# Side-chain changes in a minibinder against shikimate kinase

A tryptophan on a helix stands out at this site on shikimate kinase from Sphaerobacteraceae, which also includes a second tryptophan, a histidine and several charged residues. All structures and binding outcomes here come from computation, not experiment.

Target sequence: MRIAVVGVCASGKTTIVRALRQAGYDAYVVAQEHSIIPDLWRRSRPDHVVVLEADLETIRQRRGPAWPEWLYRTQCDRLADARANATVTIDTGALTVDETVRAILAAIESRE

Starting 68-residue binder: GESVEEEAEELLQLVREGMPDIKEIVKKLKKEDSEKDQRKILKDVLEDFMPNYSDKVLNKVINRLLNQ

Here is the predicted structure of the unmutated complex.
């Protein structure tokens, strides 16, 4: 079972993938937020796509106040297809790493 | 291993293939942000796109992007 994880810069993708891998799952990042190909995430044929979200204020707390709103919005737009097909979309500004992992696994289990 | 120059060329090629609008991103950054902020934002973008390159490699790629 392959789990693609996508999200804007600083949404927590690497941290969540590491936690999922430590729990024994085949999770990996897809750089969908950097791609003009709307459905890049499909090319690896994942069984699940997980979208991590965070609002601009949260991203600026993580990257600094100069993080451009136009770049944030561009990255959000590039995630539209993944979001429409997501097993789960999670606001990582609202949850801990453990809570996020548990929500992901619960959503995957309900779909299996 | 690869030299810093070889790694910088590798990363620059990956950026051009995987972020085809990188020139427009740099153009907007130059219009709206200080050089200090331009460099910090580009470093953050590159690290998110392709982790595990050294600061030396990242700085060479940033210099190339800002001088194109």
């Amino acid at each position: 079972m392959r789990i693609a994880v996508v999200g804007v810069c600083a949404s927590g993708k690497t941290t969540i993938v590491r936690a999922l891998r430590q729990a024994g799952y085949d999770a990996y990042v897809v750089a969908q937020e950097h791609s003009i190909i709307p459905d890049l995430w499909r090319r690896s044929r994942p069984d699940h796509v997980v979208v991590l979200e965070a609002d601009l204020e949260t991203i600026r707390q993580r990257r600094g106040p100069a993080w451009p709103e136009w770049l944030y919005r561009t990255q959000c737009d590039r995630l539209a297809d993944a979001r429409a097909n997501a097993t789960v979309t999670i606001d990582t500004g609202a949850l801990t790493v453990d809570e996020t992992v548990r929500a992901i696994l619960a959503a995957i289990e309900s779909r299996e | 291993g690869e030299s810093v120059e070889e790694e910088a060329e590798e990363l620059l090629q990956l950026v051009r293939e995987g972020m085809p609008d990188i020139k427009e991103i740099v153009k907007k950054l130059k219009k709206e942000d200080s050089e200090k902020d331009q460099r910090k934002i580009l470093k953050d973008v590159l690290e998110d796109f392709m982790p595990n390159y050294s600061d030396k490699v990242l700085n060479k790629v940033i210099n190339r992007l800002l001088n194109q």

Initially, the binder's second helix covers target Trp70, its third helix runs past target Trp67, Arg63 and Lys13, and a loop reaches target His34. Each variant is built on the current lead, at first the starting binder, and its changes are kept only where stated.

## Aspartate 21 to serine, aspartate 37 to glutamate

Binder Asp21 forms a salt bridge with target Arg78, and binder Asp37 rests against target Ala66. The variant is predicted to bind far worse. Ser21 hydrogen-bonds to target Arg78 and the His34 backbone, while binder Glu37 and Ile41 lose touch with Ala66. Losses at either patch could be responsible.

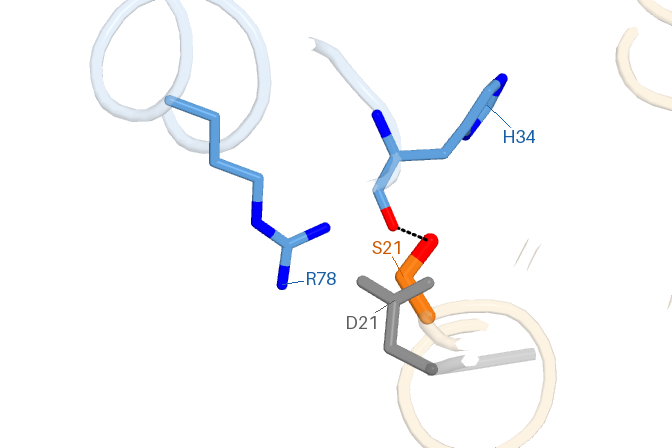
Aspartate 21 (gray, old binder overlaid on the new pose) to serine (orange), with target His34 and Arg78 (blue). The close-ups each come from a single predicted structure, whose polar contacts are dashed; a bond that most other predictions lack is treated as absent in the text.

## Methionine 19 to tyrosine, lysine 40 to tyrosine

Binder Met19 lies against target His34, and binder Lys40 hydrogen-bonds to the backbone of target Arg63. Predicted affinity falls sharply. The binder cannot be placed reliably, so contacts offer no explanation.

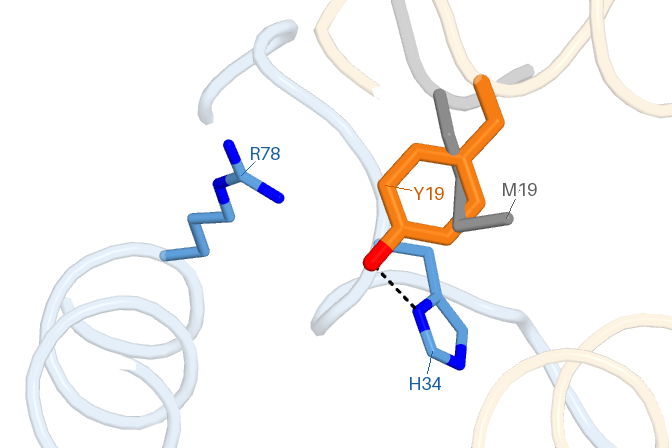
Methionine 19 to tyrosine, with target His34 and Arg78.

## Valine 45 to lysine

Val45, in the binder's third helix, touches target Trp67. The calculation strongly disfavors the change. No dependable binding geometry emerges, but a long, charged side chain plausibly suits this nonpolar contact poorly.

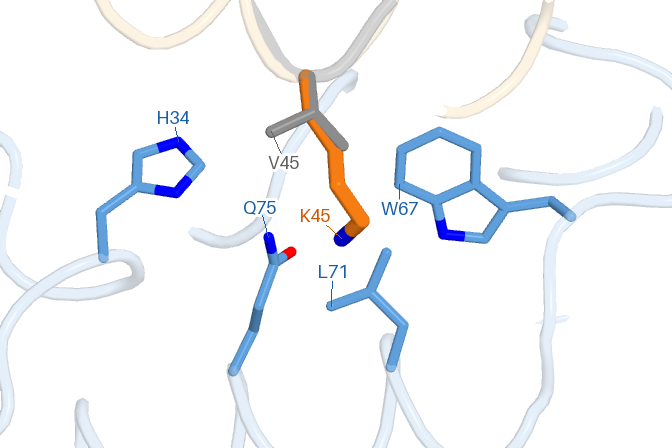
Valine 45 to lysine, overlaid on the earlier pose, with target His34, Trp67, Leu71 and Gln75.

## Lysine 28 to isoleucine

Lys28, in the binder's second helix, lies along target Trp70. Predicted affinity is much lower. Ile28 still meets the ring, but binder Ile41 loses target Ala66. A branched side chain may shift how the helices sit.

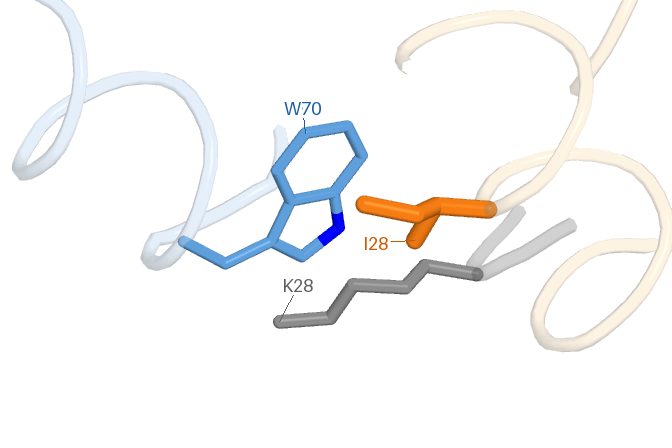
Lysine 28 to isoleucine, with target Trp70.

## Methionine 50 to alanine

Met50 sits in a binder loop and makes no consistent target contact. The predicted effect is positive, and this variant becomes the current lead. Ala50 makes no consistent contact either, leaving the gain unexplained.

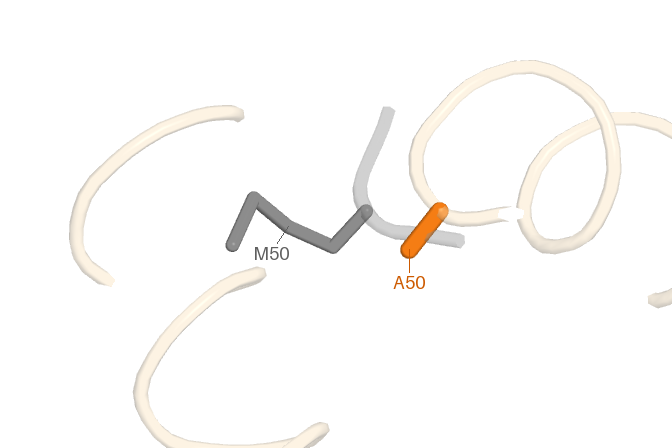
Methionine 50 to alanine, with no target residue near enough to draw.

## Aspartate 21 to glutamate, lysine 28 to arginine

In the current lead, Asp21 hydrogen-bonds to target His34 and pairs with target Arg78, while binder Lys28 touches target Trp70. The pair is predicted to bind much worse. Arg28 keeps its contact, and binder Asp48 gains a salt bridge to target Arg63, but Glu21 merely rests against His34. Losing the Arg78 bridge may contribute.

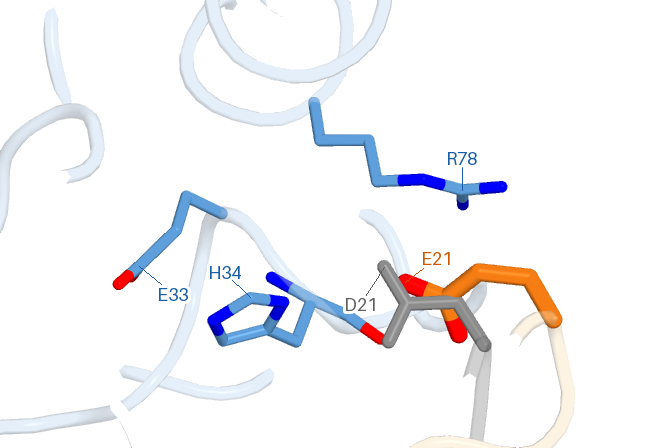
Aspartate 21 to glutamate, with target Glu33, His34 and Arg78.

## Methionine 19 to serine, asparagine 52 to isoleucine

Both are binder loop residues: Met19 contacts target His34, and Asn52 grazes target Arg18. The predicted effect is strongly negative. The binder's placement is uncertain; serine may offer His34 too little surface, but neither change is tested alone.

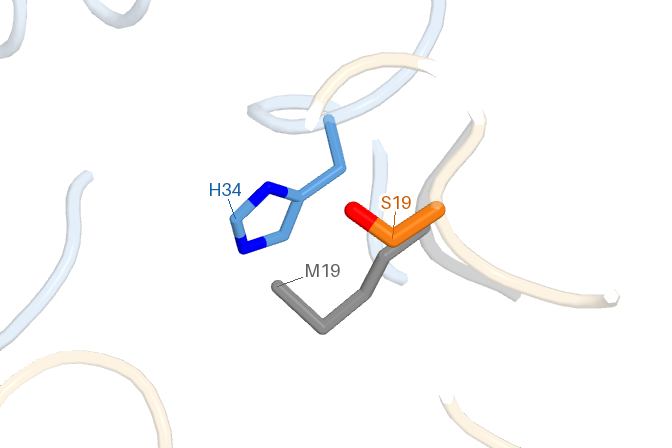
Methionine 19 to serine, overlaid on the earlier pose, with target His34.

## Methionine 19 to glycine

This change removes the binder side chain that leans on target His34. Predicted affinity falls steeply. Gly19 has no lasting contact, and binder Asp48 loses a hydrogen bond to the backbone of target Ala10. Contacts gained by binder Pro20, Asp44 and Phe49 apparently cannot compensate, and glycine may also loosen the loop.

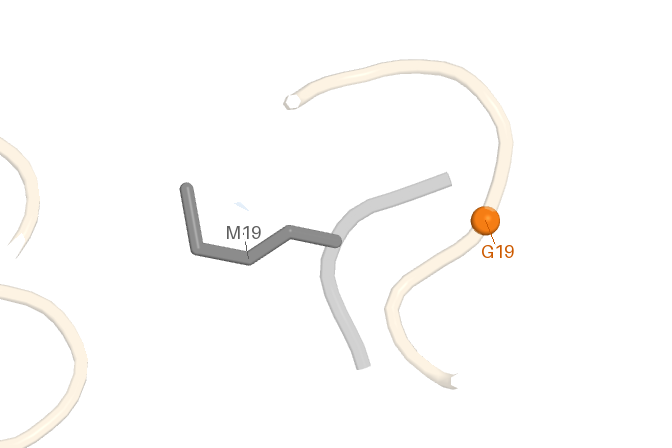
Methionine 19 to glycine, old binder overlaid on the new pose, with no target residue near enough to draw.

## Aspartate 44 to glutamate

Asp44, in the binder's third helix, sits against target Arg63 and Trp67. The variant is predicted to bind worse. Glu44 keeps both contacts, and it and binder Asp48 gain salt bridges to Arg63, but binder Lys40 loses its bond to that residue's backbone. That bond may matter more than the added charge pairs.

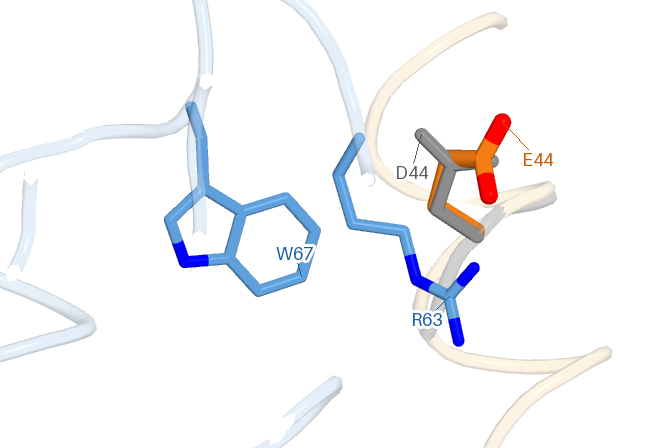
Aspartate 44 to glutamate, with target Arg63 and Trp67.

## Phenylalanine 49 to leucine

Binder Phe49 only brushes target Ala31 in the current lead. The change is heavily disfavored by the calculation. Leu49 grazes target Ala31 and His34, and binder Pro20 gains target Ile36, but binder Asp21 loses its His34 contacts and its packing against target Arg78. The aromatic ring may help position the binder's loop.

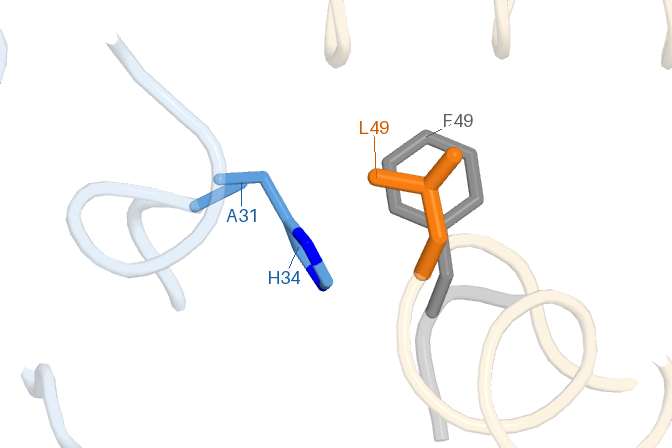
Phenylalanine 49 to leucine, with target Ala31 and His34.

## Glutamate 32 to aspartate

Glu32, in the binder's second helix, lightly contacts target Trp70. Predicted affinity is essentially unchanged, and the current lead stays. Asp32 keeps the same charge and marginal contact, which probably explains the tolerance.

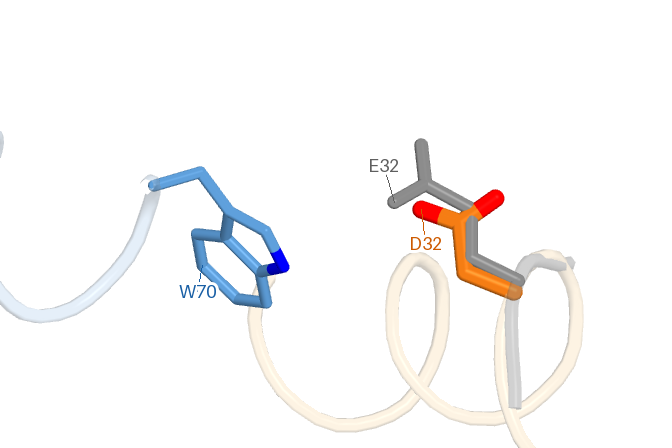
Glutamate 32 to aspartate, with target Trp70.

## Aspartate 37 to glutamine, lysine 40 to valine

Binder Asp37 touches target Ala66, and binder Lys40 bonds to the backbone of target Arg63. Predicted affinity is far lower. Gln37 only skims Ala66, and Val40 makes no regular contact. Valine's side chain cannot donate a hydrogen bond, a plausible cost, though either change could be responsible.

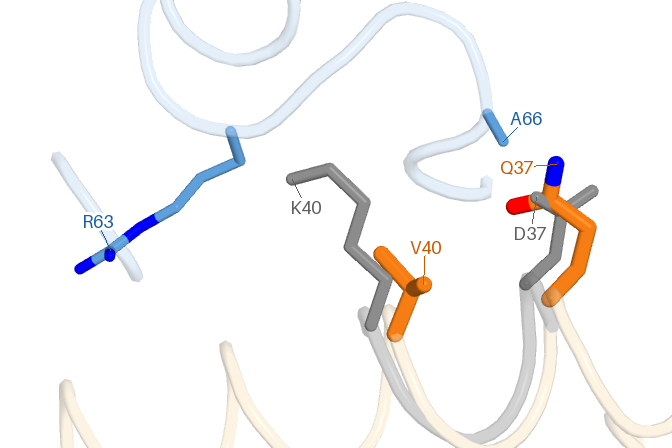
Aspartate 37 to glutamine and lysine 40 to valine, with target Arg63 and Ala66.

## Aspartate 48 to glutamate

Binder Asp48 touches target Cys9, bonds to the Ala10 backbone and pairs with Lys13, close to the target's like-charged Glu33. The calculation strongly disfavors the longer acid. Glu48 retains all this and adds a bridge to target Arg63, but binder Asp44 loses target Trp67. The extra length may displace the helix.

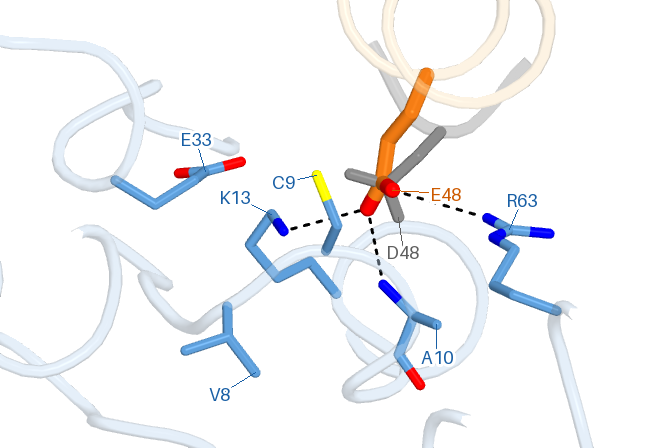
Aspartate 48 to glutamate, with target Cys9, Ala10, Lys13, Glu33 and Arg63.

## Methionine 19 to isoleucine, aspartate 33 to lysine

In the binder's loops, Met19 rests on target His34 and Asp33 grazes target Ala66. Predicted affinity rises, and both changes join the current lead. Ile19 keeps the His34 contact, while Lys33 hydrogen-bonds to the Ala66 backbone. Binder Asp48 and Phe49 now engage His34, and binder Pro20 meets target Ile36, although binder Asp21 retains only its salt bridge. Lysine's reach or isoleucine's compact nonpolar shape may help; their effects cannot be separated.

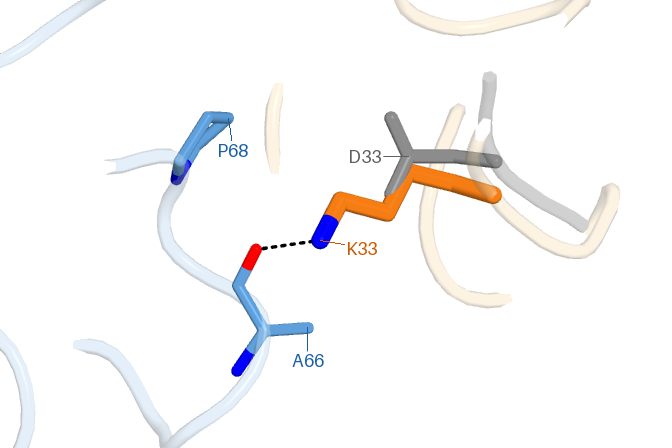
Aspartate 33 to lysine, with target Ala66 and Pro68.

## Glutamate 32 to glutamine, aspartate 48 to serine

Binder Glu32 now hydrogen-bonds to target Trp70, while binder Asp48 contacts target Cys9, Lys13 and His34. This variant is predicted to bind far worse. Gln32 keeps its bond. Ser48 hydrogen-bonds to target Lys13 and Glu33 but lacks the salt bridge and the His34 bond, making it the likelier cause.

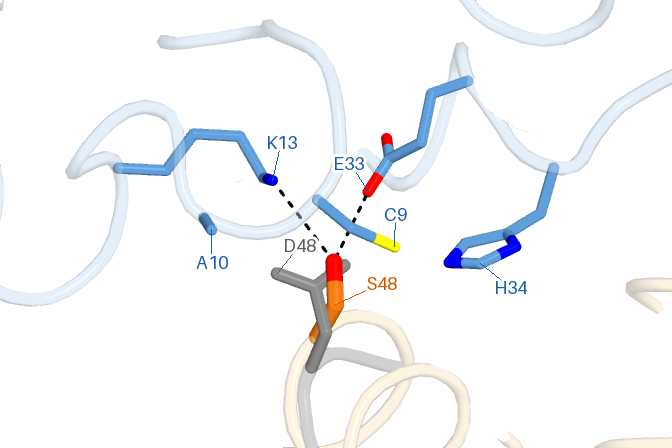
Aspartate 48 to serine, with target Cys9, Ala10, Lys13, Glu33 and His34.

## Lysine 28 to phenylalanine, aspartate 44 to glutamate

Binder Lys28 lies on target Trp70, and binder Asp44 on target Arg63 and Trp67. The predicted effect is large and negative. No trustworthy placement is available to explain it. Glu44 was disfavored alone in an earlier lead, so it may contribute.

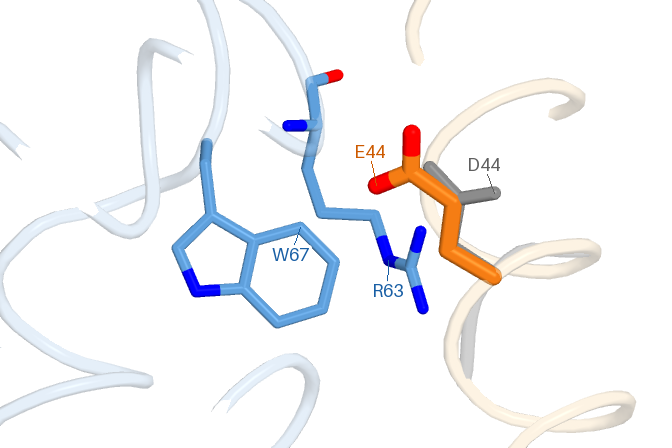
Aspartate 44 to glutamate, overlaid on the earlier pose, with target Arg63 and Trp67.

## The resulting design

The best design combines methionine 19 to isoleucine, aspartate 33 to lysine and methionine 50 to alanine. It is predicted to bind far better than the start, with a confidently modelled interface.

Final sequence: GESVEEEAEELLQLVREGIPDIKEIVKKLKKEKSEKDQRKILKDVLEDFAPNYSDKVLNKVINRLLNQ

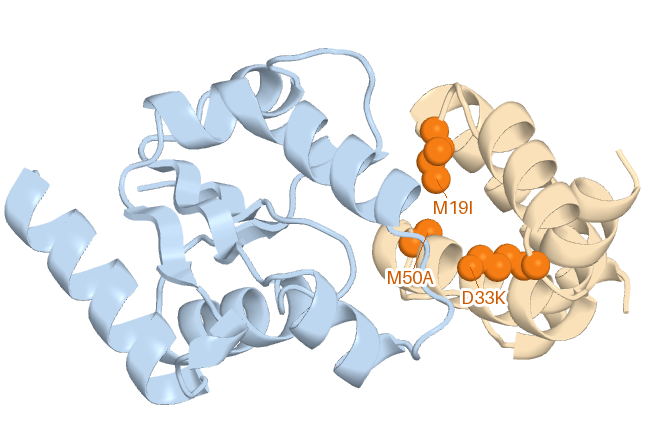
The final complex, target pale blue and binder pale orange, with changed side chains as orange spheres.

## What this target wants from a binder

The predictions favor nonpolar cover for the target's tryptophans: binder Ile25 and Leu29 on Trp70, alongside Lys28, and binder Ile41 and Val45 on Trp67. Of these, only positions 28 and 45 were varied. Near target His34, they favor an aliphatic residue at binder position 19 and phenylalanine at 49, with alanine preferred over methionine at 50.

For polar contacts, they favor short acids on the binder: Asp21 for target Arg78, Asp44 beside target Arg63, and Asp48 for target Lys13. Binder Lys33 and Lys40 reach the target backbone and binder Asp37 rests on target Ala66, although these positions, like 21, were changed only in pairs.

The calculations argue against lengthening those acids, shrinking residue 19, placing isoleucine at 28 or putting lysine at 45. Extra salt bridges to target Arg63 are a poor guide, since every variant that gains one is predicted to bind worse.